The target was a GatB/YqeY domain-containing protein.

Target sequence: MNKISKKINGDMKEAMKARDKERLSTLRMLLSELKNAEIAERGELSEEKEMQVLSSYARKLKESIAEFEKGDRDDLVAKEKKELEIVLSYLPKQLTEDEISAEVEKVIAEVGAEGPGDVGSVMREMMKRFRGRVDGKVVNRLALDMLRKKGD

Starting minibinder: MEESDEERRARRRAILRALRSLIAKAKRRGSDNASWLERLLDRAEDSDDVEDMEIMLRIARKILRQDR

Predicted structure:
Amino acid sequence: MNKISKKINGDMKEAMKARDKERLSTLRMLLSELKNAEIAERGELSEEKEMQVLSSYARKLKESIAEFEKGDRDDLVAKEKKELEIVLSYLPKQLTEDEISAEVEKVIAEVGAEGPGDVGSVMREMMKRFRGRVDGKVVNRLALDMLRKKGD
Amino acid sequence: MEESDEERRARRRAILRALRSLIAKAKRRGSDNASWLERLLDRAEDSDDVEDMEIMLRIARKILRQDR
């Protein structure tokens, strides 16, 4: 049972020894998010669900970075990018939004989805196939957009 | 004319009220974003820069818009 939270706990001990305050702060935040998710699930998370939590956290960091870039706050961008690098180190390589779009289109064809009512089948296959490499909210949004157009 | 200290404090208060309102909205929806938004509120409360706080408010609004 090799859990991401177990690895993060070990890495926190190393960050404490190294006096790496920034890394330690990020790892504490990740454990807090995982704990909140455990409470919501009323039980221990599967590794797949741990990856979903971290993927969602990474997505929010990317949104924050984009907004600080628009505000020309390069110092905050650099800080957020370091945090993002730490989060991504616990995940396999993520698909880009363009890659997700291409894969959603393929899955829609493969499962025979014809409209928004079929999004569940698309979601199940996408999350199975790309376990830990995609944020489910991004997949769901793209899939619904495509299925609405298809039902036209 | 530069913004007065009182005007800056009023903008700061308005941003914090807006962030707290968004957090309450996230909690009513059962959104898993509530803790992220609380983190943004903490950062805004620690910030001396009202323009940074406005960026944080935009981030919060964008994140909640994606919940729909």
């Amino acid at each position: 049972m090799n859990k991401i939270s177990k690895k993060i706990n070990g890495d926190m001990k190393e960050a404490m020894k190294a006096r790496d305050k920034e890394r330690l702060s990020t790892l504490r935040m990740l454990l807090s998010e995982l704990k909140n998710a455990e409470i919501a699930e009323r039980g221990e998370l599967s590794e797949e669900k741990e990856m979903q939590v971290l993927s969602s956290y990474a997505r929010k960091l990317k949104e924050s970075i984009a907004e600080f870039e628009k505000g020309d706050r390069d110092d905050l961008v650099a800080k957020e990018k370091k945090e993002l690098e730490i989060v991504l180190s616990y995940l396999p390589k993520q698909l880009t939004e363009d890659e997700i779009s291409a894969e959603v289109e393929k899955v829609i064809a493969e499962v025979g989805a014809e409209g928004p009512g079929d999004v569940g089948s698309v979601m199940r296959e996408m999350m199975k196939r790309f376990r830990g490499r995609v944020d489910g909210k991004v997949v769901n949004r793209l899939a619904l957009d495509m299925l609405r157009k298809k039902g036209d | 004319m530069e913004e007065s200290d009182e005007e800056r404090r009023a903008r700061r208060r308005a941003i914090l009220r807006a962030l707290r309102s968004l957090i309450a909205k996230a909690k009513r929806r059962g959104s898993d974003n509530a803790s992220w938004l609380e983190r943004l509120l903490d950062r805004a409360e620690d910030s001396d820069d009202v323009e940074d706080m406005e960026i944080m408010l935009r981030i919060a609004r964008k994140i909640l818009r994606q919940d729909r």

Nothing here was measured: every structure and every effect on binding came from a prediction model.

The first variant changed the binder's N to H at position 33 and I to R at position 63. Both old residues met the target's K60, N33 through a hydrogen bond and I63 through packing. The predicted bond with the target was far weaker than in the starting design, which remained the current lead. No reliable binding pose emerged. An arginine beside K60 may have been repelled, but the two mutations could not be separated.

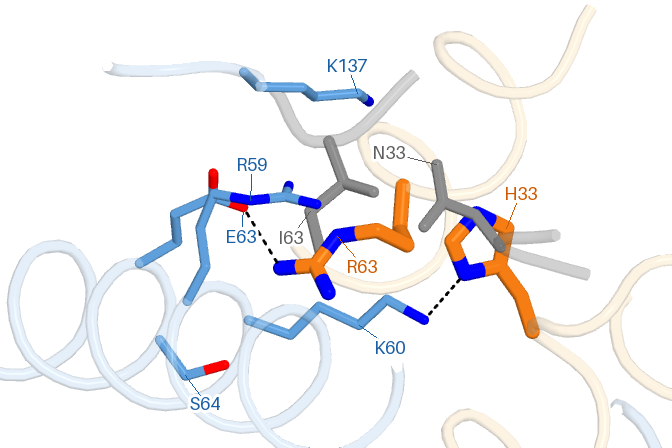
I to R at position 63 and N to H at position 33 near target K60 and E63, with old side chains gray, new ones orange and target residues blue. Only one of the repeated predictions is pictured each time, with dashes for its possible hydrogen bonds; the discussion ignores those that don't recur across predictions.

Next came W to F at position 36, in helix 2, where the tryptophan lay against target Y57, K60 and L61. This was predicted to strengthen binding, and the variant became the current lead. F36 kept the same partners, so the contacts did not explain the gain; perhaps the smaller ring fitted this largely nonpolar patch more comfortably.

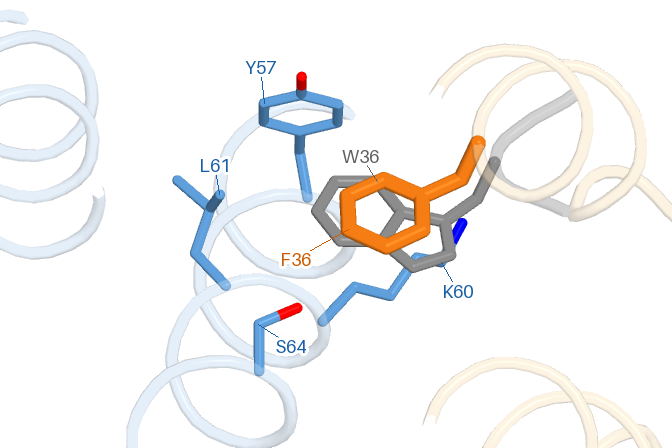
W to F at position 36, with target Y57, K60 and L61.

R to H at position 39 was paired with Q to M at position 66. R39 had rested on target M29 and formed salt bridges with E80 and E83, while Q66 hydrogen-bonded to target R59 and E63. The pair badly hurt modelled binding. H39 still touched M29, and M66 lay against R59 and E63, but the polar bonds at both sites were gone. Either loss could have been responsible.

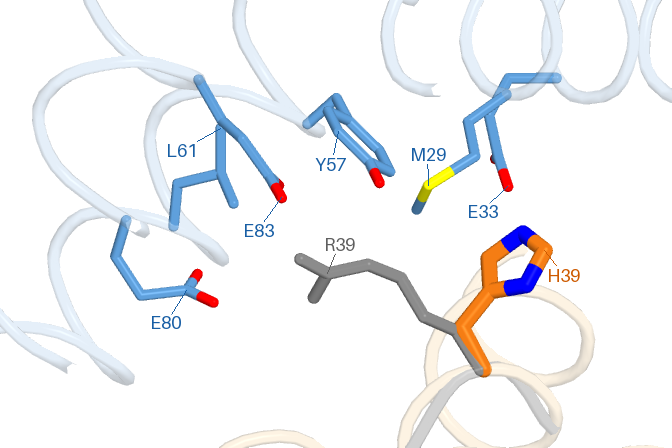
R to H at position 39, with target M29, E80 and E83.

K to L at position 62, in helix 3, replaced a lysine that bridged to target E63 and E67 but also sat near the positive K70. Predicted affinity was about the same as the current lead's, so the lysine stayed. L62 packed against E67, and that contact, together with relief from repulsion, may have offset the lost salt bridges.

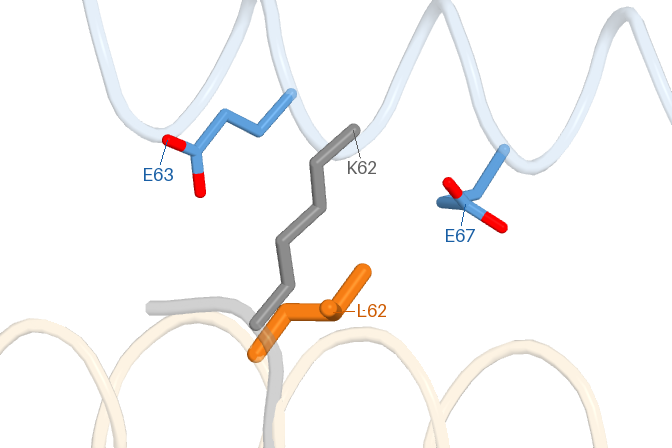
K to L at position 62, with target E63 and E67.

Another variant combined I to V at position 55 with Q to N at position 66. I55 had leaned on target E67 and F68, and Q66 had bonded to target R59 and E63. The computed interaction was much weaker than in the current lead. V55 kept its partners, whereas N66 only grazed target E63 and K137, and the binder's K62 lost its bridge to E63. The shorter amide probably lacked the reach for hydrogen bonding, though the valine may also have contributed.

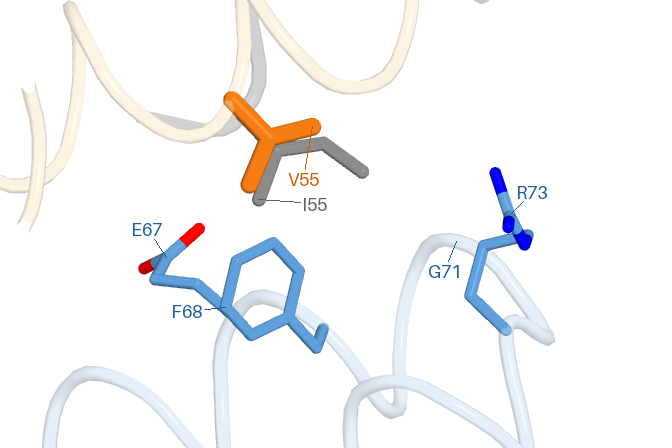
I to V at position 55, with target E67 and F68.

I to F at position 59 altered a residue seated against target S64, E67 and F68. The model predicted a large loss of binding. F59 touched E63, S64 and E67 but not F68, and its neighbours shifted: binder I55 traded target E67 for R73, K62 lost its bridge to target E63, and I63 left target K60. The ring seemed too bulky to let helix 3 sit as before.

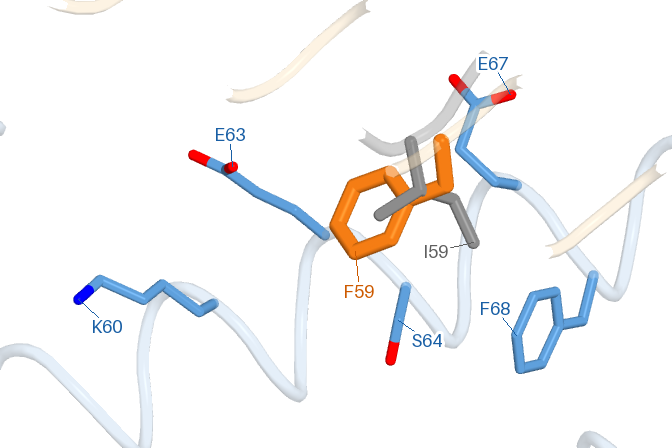
I to F at position 59, with target E63, S64, E67 and F68.

R to A at position 43 came with I to V at position 59. R43 had paired with target E80, and I59 had covered target S64, E67 and F68. Together they hurt predicted binding. A43 made no lasting contact and V59 fell short of F68, so the cost could have come from the missing salt bridge, the thinner packing or both.

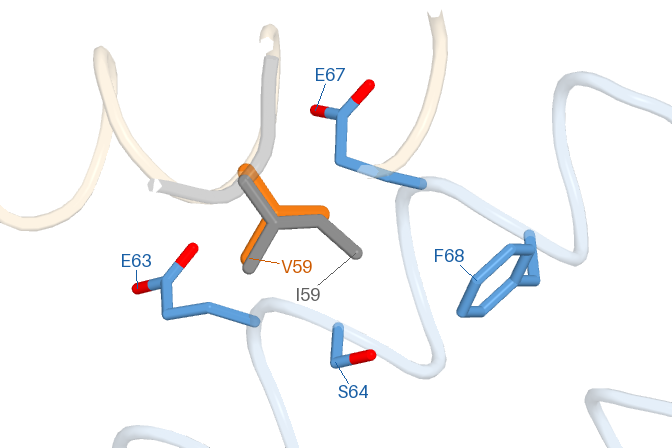
I to V at position 59, with target S64, E67 and F68.

Q to R at position 66 exchanged the glutamine that hydrogen-bonded to target R59 and E63. Expected affinity was essentially unchanged, and the current lead stood. R66 formed a salt bridge with E63 but approached the target's R141, so attraction and repulsion may have cancelled.

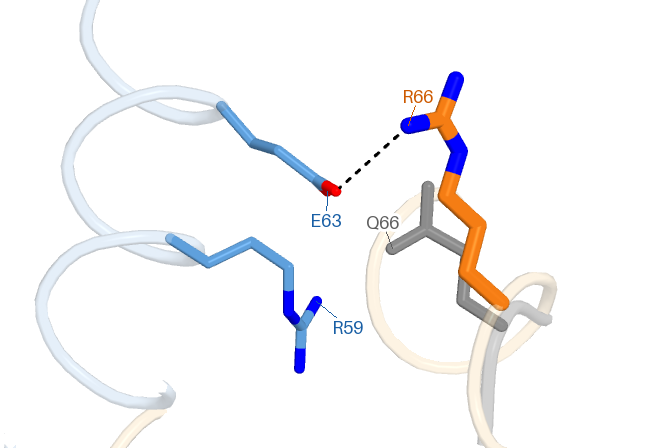
Q to R at position 66, with target R59 and E63.

D to K at position 52 reversed the charge of a residue that paired with target R73 and touched L76. In this variant the modelled bond was weaker than in the current lead. K52 packed against both residues, but it put a positive charge beside R73, the likely source of the penalty.

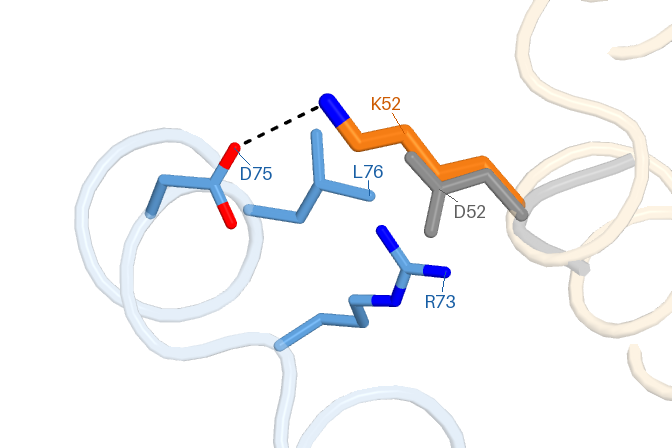
D to K at position 52, with target R73, D75 and L76.

F to N at position 36 was tried with R to K at position 68. F36 had lain on target Y57, K60 and L61, while the terminal R68 had no regular partner. The mutations were predicted to weaken binding severely, and the binder could not be placed with confidence. The probable cause was a small polar amide where a ring had covered nonpolar surface, although that change was not tested alone.

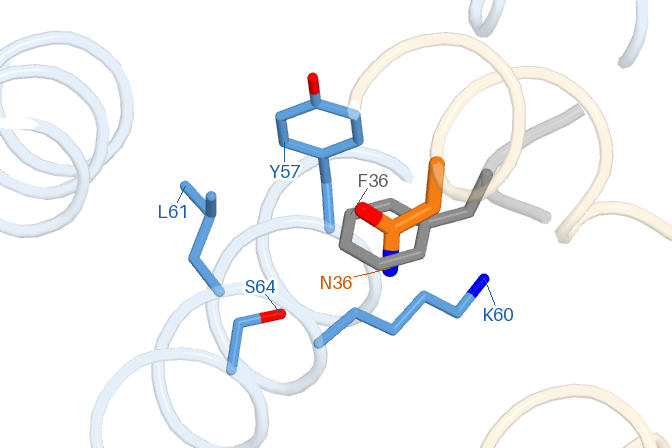
F to N at position 36, with target Y57, K60 and L61.

The same R to K at position 68 then accompanied D to P at position 52, where the aspartate had met target R73 and L76. This pair neither helped nor hurt computed binding appreciably and was not kept. P52 packed against both residues, K68 stayed free, and the binder's D49 lost its own bridge to R73. Salt bridges to R73 thus looked dispensable, provided packing remained and no like charge was introduced.

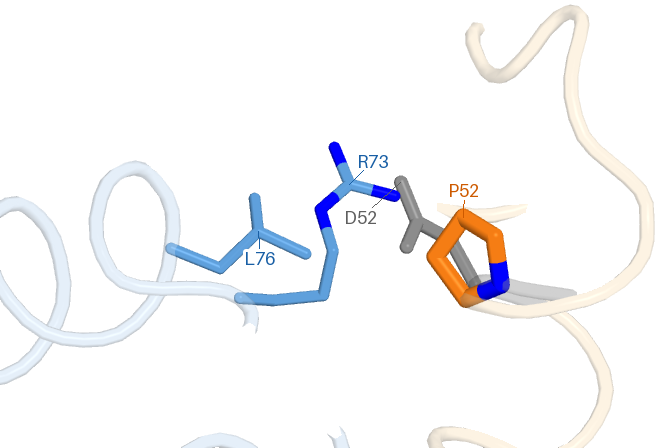
D to P at position 52, with target R73 and L76.

K to F at position 62 again replaced the lysine that engaged target E63 and E67. Predicted affinity fell far below the current lead's, and no convincing complex formed. Since leucine had been tolerated, losing the charge was an unlikely explanation; the rigid, bulky ring was more plausibly at fault.

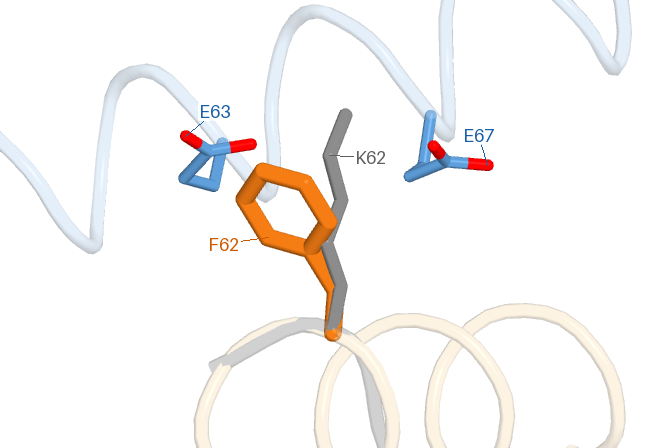
K to F at position 62, overlaid on the earlier design's pose, with target E63 and E67.

M to S at position 56 was combined with I to F at position 63. M56 had packed against target F68, and I63 against target K60. The predicted interaction was weaker than in the current lead. S56 hardly reached F68, F63 touched target E63 as well as K60, and the binder's K62 lost its bridge to E63. Either uncovering F68 or crowding E63 could have accounted for it.

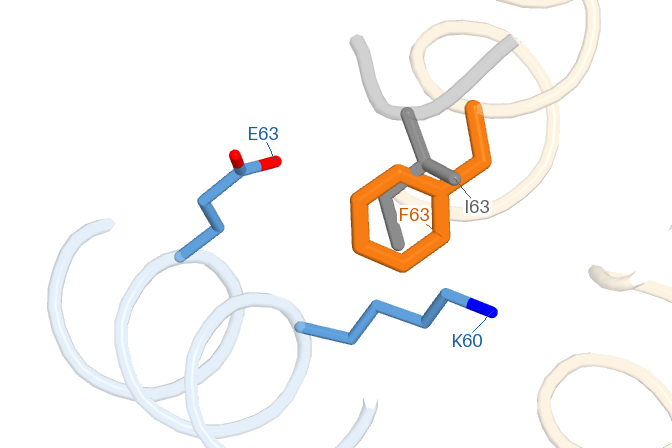
I to F at position 63, with target K60 and E63.

R to F at position 39 changed the arginine that spanned target M29, E80 and E83. This was predicted to weaken binding greatly, and the model settled on no dependable pose. As with histidine, a ring apparently could not stand in for a long, positive side chain among the target's glutamates.

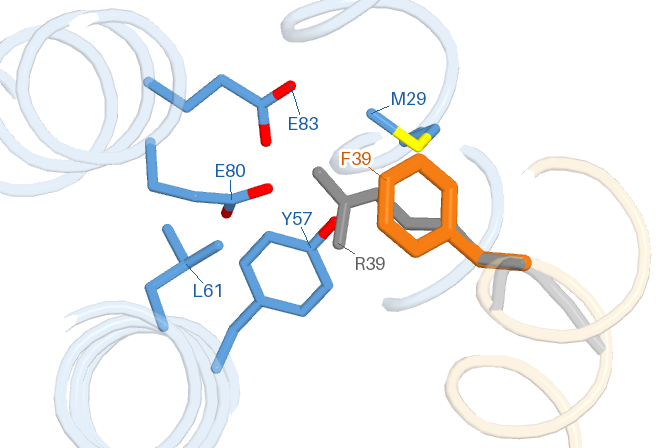
R to F at position 39, overlaid on the earlier design's pose, with target M29, E80 and E83.

I to L at position 59 put an isomer against target S64, E67 and F68. It hurt modelled binding. L59 exchanged F68 for E63, while the binder's K62 lost its bridge to E63 and its I63 came away from target K60. Phenylalanine, valine and leucine had all lost F68, suggesting that isoleucine's particular shape mattered beyond its hydrophobicity.

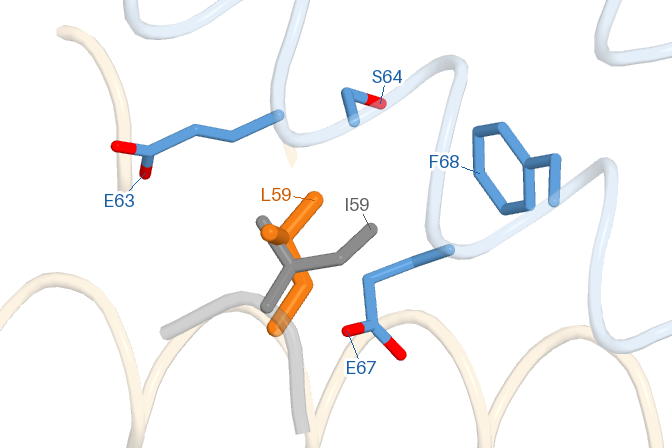
I to L at position 59, with target E63, S64, E67 and F68.

F to L at position 36 went with I to E at position 63. Both old residues had touched target K60, and F36 also Y57 and L61. Expected affinity was much lower than the current lead's, with no trustworthy pose to inspect. Glutamate might have paired with K60, but lost nonpolar packing at one or both sites presumably counted for more.

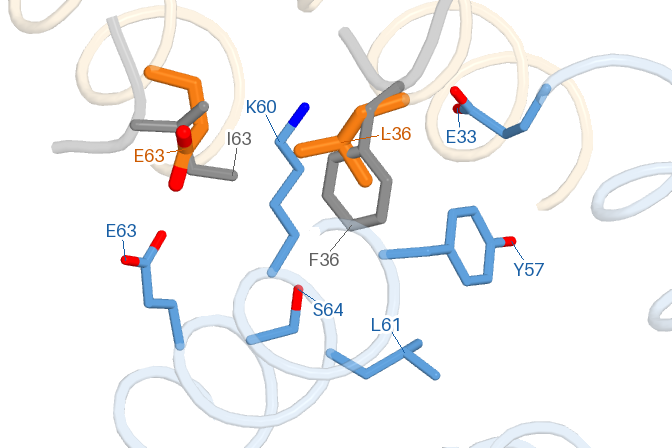
F to L at position 36 and I to E at position 63, with target Y57, K60, L61 and E63.

N to A at position 33 was joined by R to E at position 68. N33 had hydrogen-bonded to target K60, and R68 had no stable contact. The predicted bond with the target was stronger, and this variant became the current lead. A33 only brushed K60 and E68 remained free, but the binder's D32 gained a salt bridge to K60 and a hydrogen bond to target S56, and its Q66 packed against target E63. Alanine may have made room for D32, or the added negative charge may have suited the target's lysines; neither mutation was isolated.

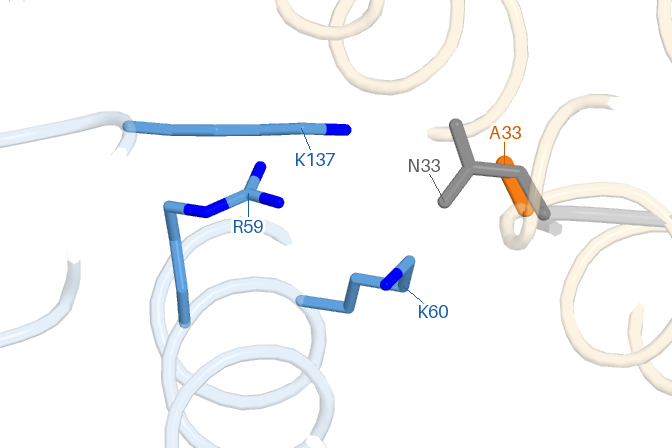
N to A at position 33, with target R59, K60 and K137.

S to G at position 35 removed a hydroxyl that hydrogen-bonded to target E33. This was predicted to leave binding about the same, so the serine stayed. G35 scarcely met E33, but the binder's R39 now packed against that glutamate, possibly compensating.

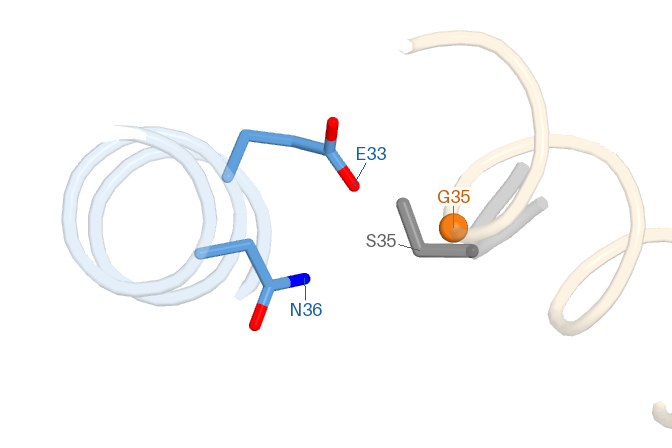
S to G at position 35, with target E33 and N36.

The best design overall carried W to F at position 36, N to A at position 33 and R to E at position 68. It had a confidently modelled interface and was predicted to bind far better than the start.

Final minibinder: MEESDEERRARRRAILRALRSLIAKAKRRGSDAASFLERLLDRAEDSDDVEDMEIMLRIARKILRQDE

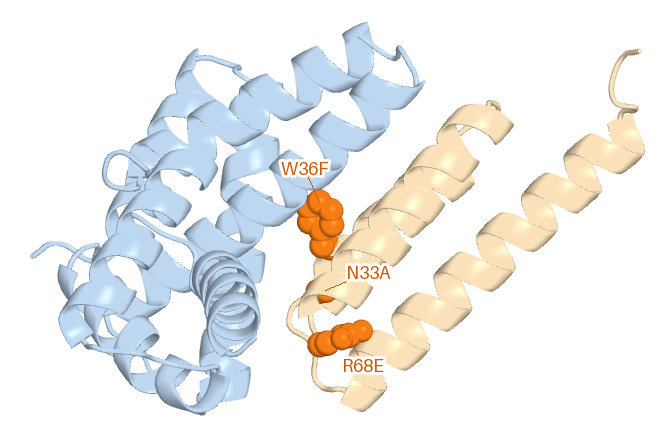
The whole final complex, with the target pale blue, the binder pale orange and side chains that differ from the start as orange spheres.

Taken together, the predictions favored close-fitting nonpolar side chains on two patches of the target. Its Y57, K60 and L61 were best served by phenylalanine at binder position 36. Its S64, E67 and F68 preferred isoleucine at 59, flanked by the binder's I55 and M56, with I63 resting on target K60. Around these, the predictions favored arginine at 39, and perhaps 43, facing the target's glutamates, and a long polar side chain at 66 that reached target E63. Alanine at 33 with glutamate at 68 was also preferred, accompanied by the binder's D32 engaging target S56 and K60.

Binder positions 35, 52 and 62 were more forgiving, accepting glycine, proline and leucine respectively. The predictions argued against aromatic rings at 39, 59 or 62, a positive charge at 52 beside target R73, and even conservative changes at 59 that gave up contact with target F68.